# Shaping a Nanobody Against a YHS Domain Protein

The target was a YHS domain-containing protein from Flavobacteriia, possibly one domain of a longer chain. Its binding site consisted mostly of loops, with a few helical residues, and offered both aromatic side chains and backbone groups available for hydrogen bonding.

Target sequence: MRKFIIIILAFVSFGINAQQTDYNLKKGYAAEGYDVTEYFNNKAVEGHKDFTHAYDGVKFKFANQANLDKFKANPTQFLPQYGGYCAYAVADKGKKVGVDPETFEIRDGKLYLFYNSWGNNTLENWTEEGPEKLKAQADAAWAKVQYEKS

Starting nanobody: QVQLQESGGGLVQAGGSLRLSCAASGGSFIINAMAWFRQAPGKAREFAAGIEFYFGITDYEDSVKGRFTISRDNAKNTMYLQMNSLKPEDTAVYYCAAVTGSNSGDPGSESYYDYWGKGTQVTVSS

Residues are numbered sequentially along each chain, not by an antibody scheme. In the starting design, all three binding loops converged on target W118: A33 from CDR1, E52, I57 and D59 from CDR2, and P107 and Y112 from CDR3. Binder E52 and F55 also met target Y115, while binder Y54 lay against target A89, K95 and V97.

All structures and binding outcomes here were computational estimates, and none was measured. Each trial modified the best design so far, called the baseline, and was compared with it.

## CDR3 and the target's aromatic loop

Trial 1 made the change N103F in CDR3, replacing an asparagine that hydrogen-bonded to target K26. Predicted affinity increased, and the variant became the baseline. The phenylalanine gave up that bond and settled against target G98, Y115 and S117. Covering this patch with a ring was probably worth more than a polar contact with a flexible lysine.

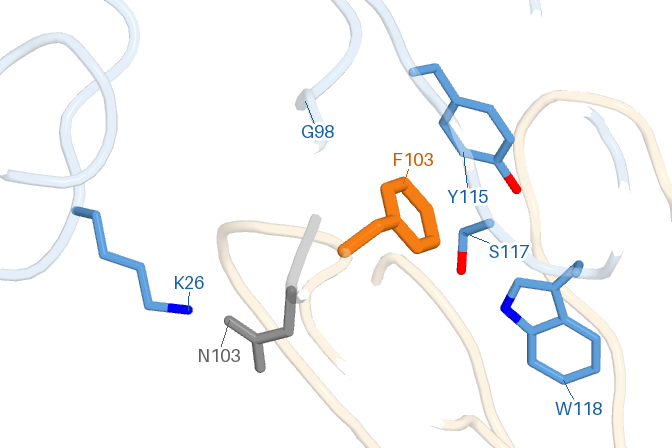
N103F is shown with the old side chain in gray, the new one in orange, and target K26, G98, Y115, S117 and W118 in blue. Here and below, any dashes link polar atoms that lie close in one sampled model; the discussion ignores those that don't recur across predictions.

In trial 2, Y112R put arginine in place of a CDR3 tyrosine that hydrogen-bonded to target W118. The change was predicted to weaken binding greatly and was dropped. The binder could not be placed reliably, leaving its new contacts unknown. Arginine can also donate hydrogen bonds, so the tyrosine's shape, rigidity or neutrality may have mattered.

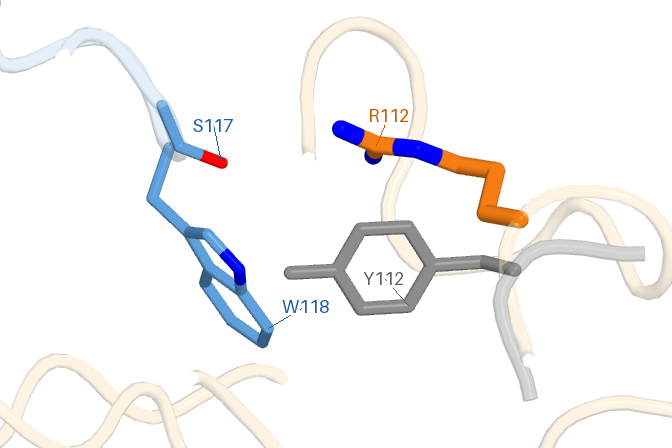
Y112R is shown beside target S117 and W118.

Trial 3 tested P107M, at a CDR3 proline that rested against target W118. Predicted affinity fell sharply, and proline stayed. No dependable model of the complex emerged, but the long methionine side chain may have needed more room than the space beside the tryptophan allowed.

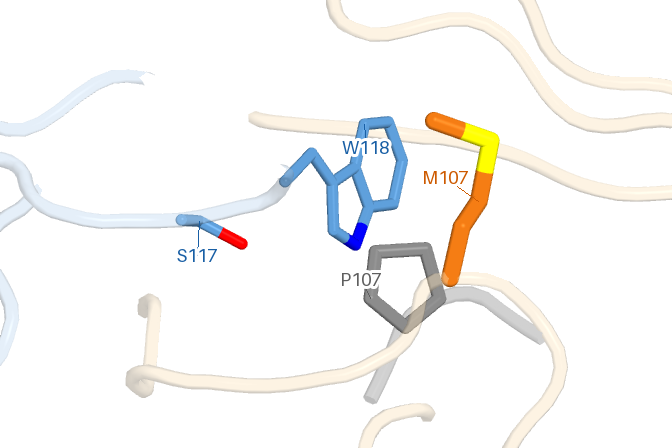
P107M appears with target S117 and W118.

## CDR2 and the surroundings of target W118

Trial 4 combined E52N and F55N in CDR2. In the baseline, E52 touched target W118, and F55 touched target Y115 and T122. The pair was predicted to be very harmful and was rejected, with the binding arrangement left uncertain. Short, polar asparagines plausibly covered the aromatic surface poorly, although the trial could not apportion the loss between them.

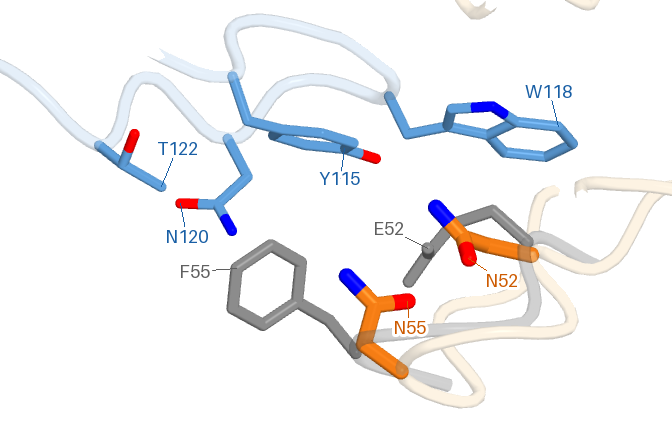
The E52N and F55N variant is laid onto the earlier design's pose, with target Y115, W118, N120 and T122.

Trial 5 introduced Y113R at a CDR3 tyrosine that only grazed target W118. This was predicted to impair binding, so the baseline stood. The arginine found no stable partner, and the binder shifted. Binder F103 gained a backbone hydrogen bond to target S117 but left target Y115, and binder Y112 lost its bond to target W118. The tyrosine at 113 may therefore have helped position the loop despite making little contact itself.

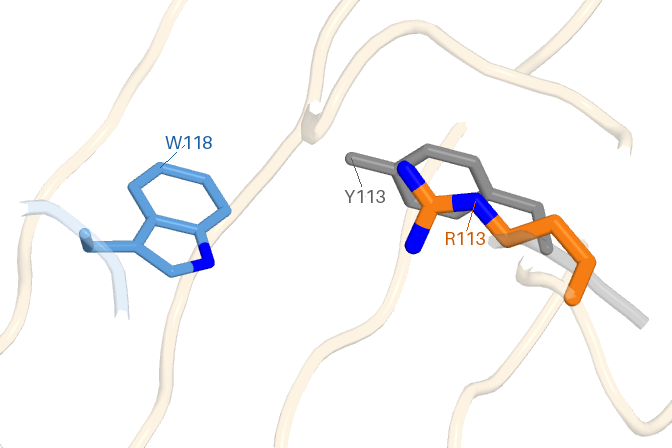
Y113R is drawn with target W118.

Trial 6 paired I57W in CDR2 with G105V in CDR3. The isoleucine lay against target W118 and N120, whereas the glycine had no persistent target contact. Predicted affinity decreased, and neither change was kept. W57 reached the same residues as isoleucine, and V105 remained unengaged. Binder E52 gained contact with target Y115, and binder Y54 a hydrogen bond to target D92, so the contacts did not explain the decline. Either the larger ring or the loss of glycine's flexibility could have introduced strain.

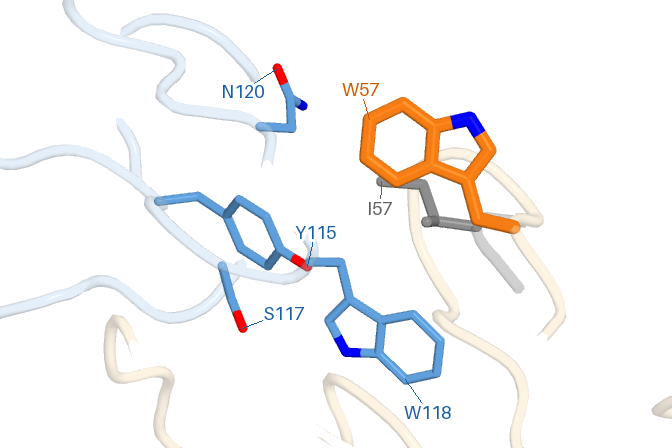
I57W is shown among target Y115, S117, W118 and N120.

In trial 7, S111D added a negative charge at a CDR3 position with no lasting target contact. It was predicted to be harmless but brought no clear gain, and the baseline was retained. The aspartate likewise stayed off the target, though binder E52 picked up contact with target Y115. The charge was probably accommodated by surrounding water.

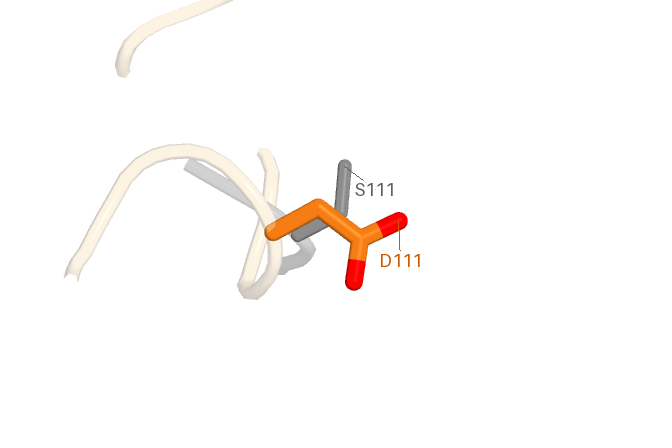
S111D is shown with no target residue near enough to draw.

Trial 8 changed the CDR2 glutamate lying against target W118 through E52L alone. The substitution was predicted to diminish binding severely and was discarded. The complex could not be modelled with confidence. Although leucine often suits an aromatic neighbor, this position may have needed glutamate's reach or charge, both of which asparagine had also lacked in trial 4.

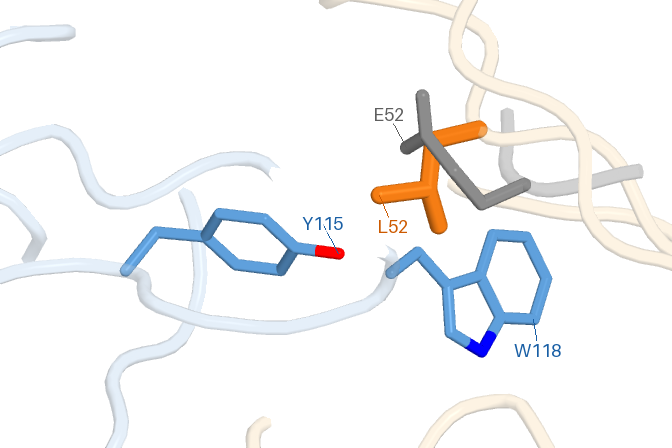
E52L appears beside target Y115 and W118.

## Along target Y115, S117 and W118

Trial 9 brought together F103Y and Y112E in CDR3. F103 contacted target G98, Y115 and S117, and Y112 hydrogen-bonded to target W118. Predicted affinity dropped steeply, and the variant, which had no trustworthy bound structure, was set aside. Losing Y112 was a plausible cause in light of trial 2, but the added hydroxyl at 103 could also have contributed.

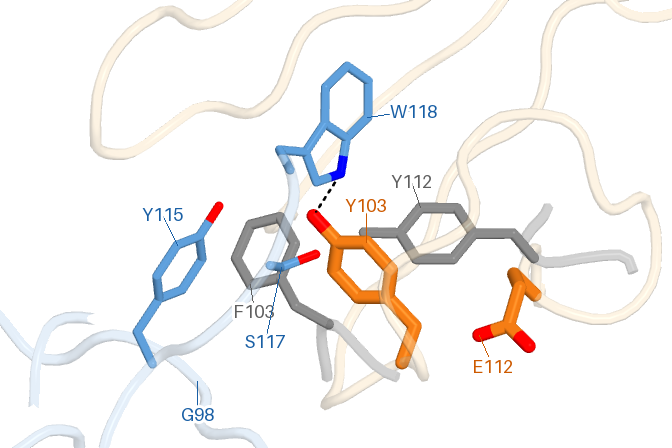
F103Y and Y112E are shown with target G98, Y115, S117 and W118.

Trial 10 combined P107T, at the proline touching target W118, with S111D, at the serine that lacked a steady partner. Together they were predicted to strengthen binding greatly, and both entered the baseline. T107 still touched target W118, while D111 remained free. In CDR1, binder S28 and N32 gained hydrogen bonds to the backbone of target S150 and G98, respectively. Meanwhile, binder I57, D59 and F103 lost their respective contacts with target N120, W118 and Y115.

Because S111D alone had made little difference, P107T was the likelier source of the gain, though the two might have cooperated. Threonine is compact but lacks proline's backbone constraint, and may have let the loops settle differently.

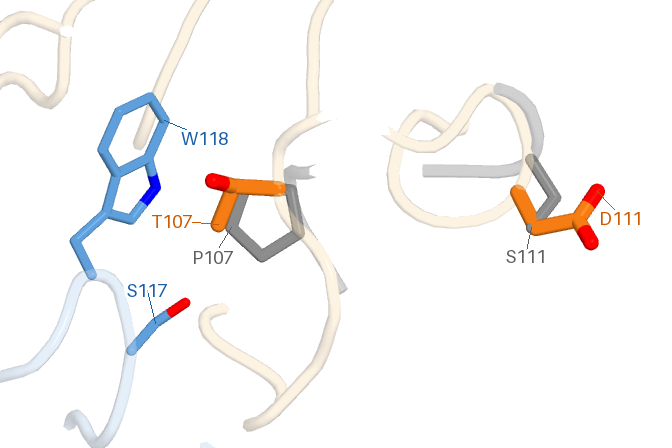
P107T and S111D are drawn with target S117 and W118.

Trial 11 made A33M in CDR1, where alanine touched target W118, and F55L in CDR2, where phenylalanine now spanned target Y115, N120 and T122. The combination was predicted to impair binding severely and was not adopted. M33 still met W118, but L55 no longer reached T122. Despite some new contacts elsewhere, binder Y54 lost its hold on target D92 and K93, and binder S104 lost its backbone bond to target N116. Crowding at 33, reduced coverage at 55, or both could have been responsible.

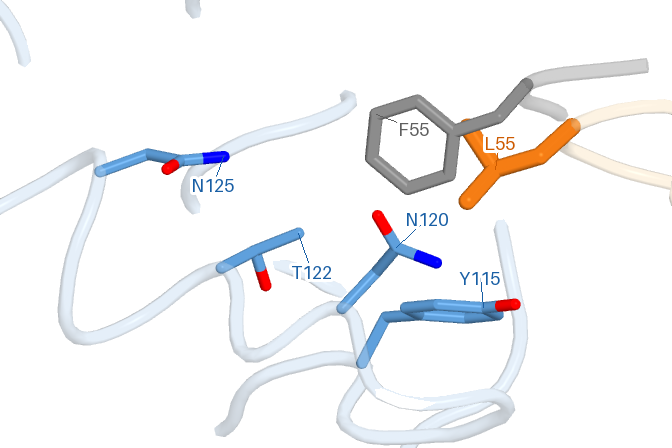
F55L appears with target Y115, N120, T122 and N125.

## The target's loop backbone and its neighbors

Trial 12 tested S104K in CDR3, where the serine's backbone hydrogen-bonded to that of target N116. Predicted affinity decreased, so serine was retained. The lysine formed salt bridges with target E46 and E102, hydrogen-bonded to target Y34 and touched target P101. However, the N116 bond disappeared, as did the bond from binder S102 to the backbone of target G98. The new charge pairs apparently did not repay the disturbance to backbone bonding.

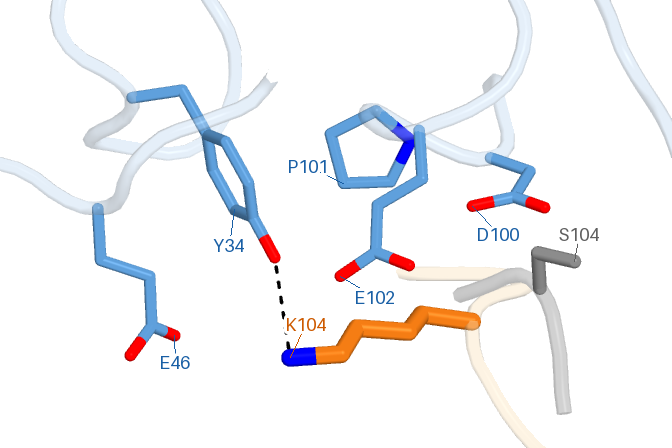
S104K is shown near target Y34, E46, P101 and E102, with the old binder laid onto the new pose.

In trial 13, T107L replaced the threonine resting on target W118. The change was predicted to be very harmful and was rejected. No reliable placement was found for the binder. Leucine thus echoed methionine, suggesting that this position accepted compact residues such as proline and threonine but had little room for longer ones.

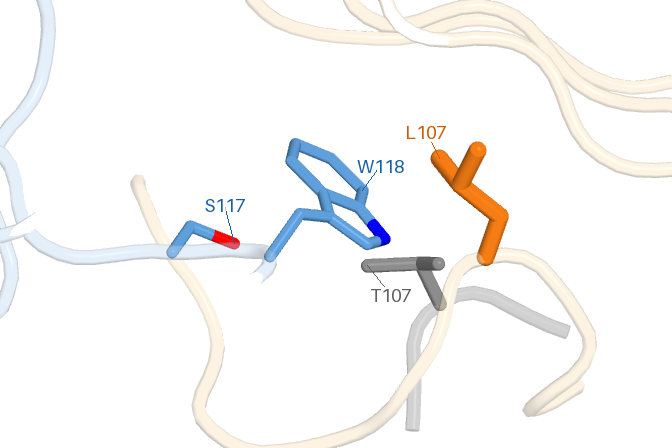
T107L is drawn beside target S117 and W118.

Trial 14 made N32D in CDR1, at an asparagine that lay against target G98 and hydrogen-bonded to its backbone. This was predicted to improve binding and was carried forward. Aspartate preserved those interactions. The backbone of binder T100 gained a hydrogen bond to target K26, binder Y54 exchanged target D92 and K93 for Y115, and binder E52 lost its packing against Y115. The negative charge may have suited a site bordered by lysines, although D32 formed no salt bridge that would confirm this.

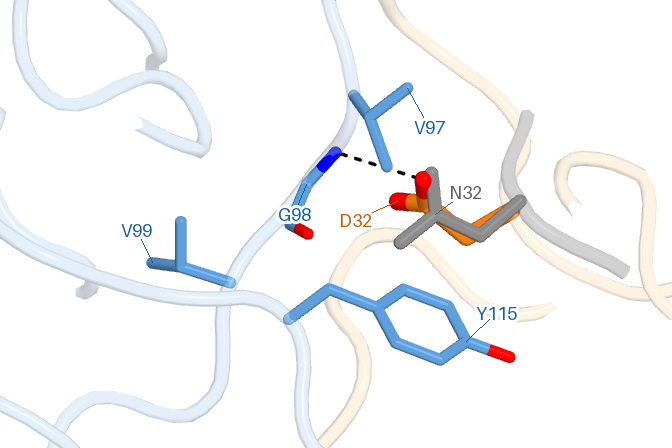
N32D appears with target V97, G98, V99 and Y115.

Trial 15 combined S102L and F103Y in CDR3. S102 hydrogen-bonded to the backbone of target G98, V99, D100 and N116 and touched target V99 and Y115, while the backbone of F103 bonded to target S117. The pair was predicted to weaken binding greatly, leaving the baseline unchanged. The binder shifted, with L102 retaining only Y115 and Y103 just brushing S117. Binder I30 and D32 also parted from target S150 and G98. Loss of the serine hydroxyl offered a likely explanation, but neither change was tested alone.

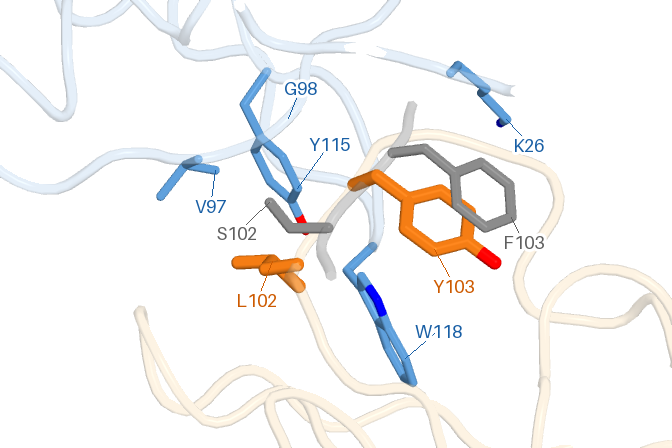
S102L and F103Y are shown near target K26, V97, G98, Y115 and W118, with the old binder laid onto the new pose.

## The whole interface

The best design carried N32D, N103F, P107T and S111D. Its predicted affinity was far higher than that of the starting nanobody, and its interface was modelled with confidence.

Final nanobody: QVQLQESGGGLVQAGGSLRLSCAASGGSFIIDAMAWFRQAPGKAREFAAGIEFYFGITDYEDSVKGRFTISRDNAKNTMYLQMNSLKPEDTAVYYCAAVTGSFSGDTGSEDYYDYWGKGTQVTVSS

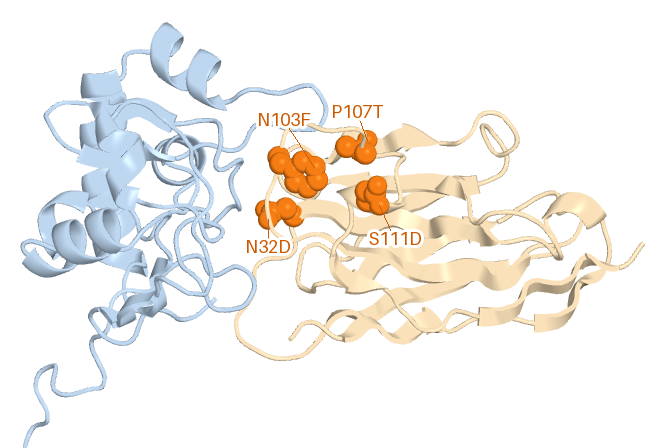
The final complex is shown with the target in pale blue, the binder in pale orange, and side chains that differ from the start as orange spheres.

Around target Y115 and W118, the predictions favored a close fit: a compact threonine at binder position 107, glutamate at 52, and tyrosine at 112, which finally hydrogen-bonded to target S117. Small A33, aliphatic I57 and aromatic Y54 and F55 completed this binder surface, though none was tested individually. Phenylalanine was preferred to asparagine at 103, even though its final contact was through the backbone, and Y113 appeared to support the loop indirectly.

Along target G98 to D100 and N116, the predictions favored short polar residues able to bond to the target's backbone, namely binder D32, S102 and S104. They argued against longer side chains at 107, lysine at 104, and the tested replacements of E52, Y112 and Y113. Added bulk or new salt bridges were not enough in these models, which favored snug packing on the target's aromatic rings with the backbone hydrogen bonds left intact.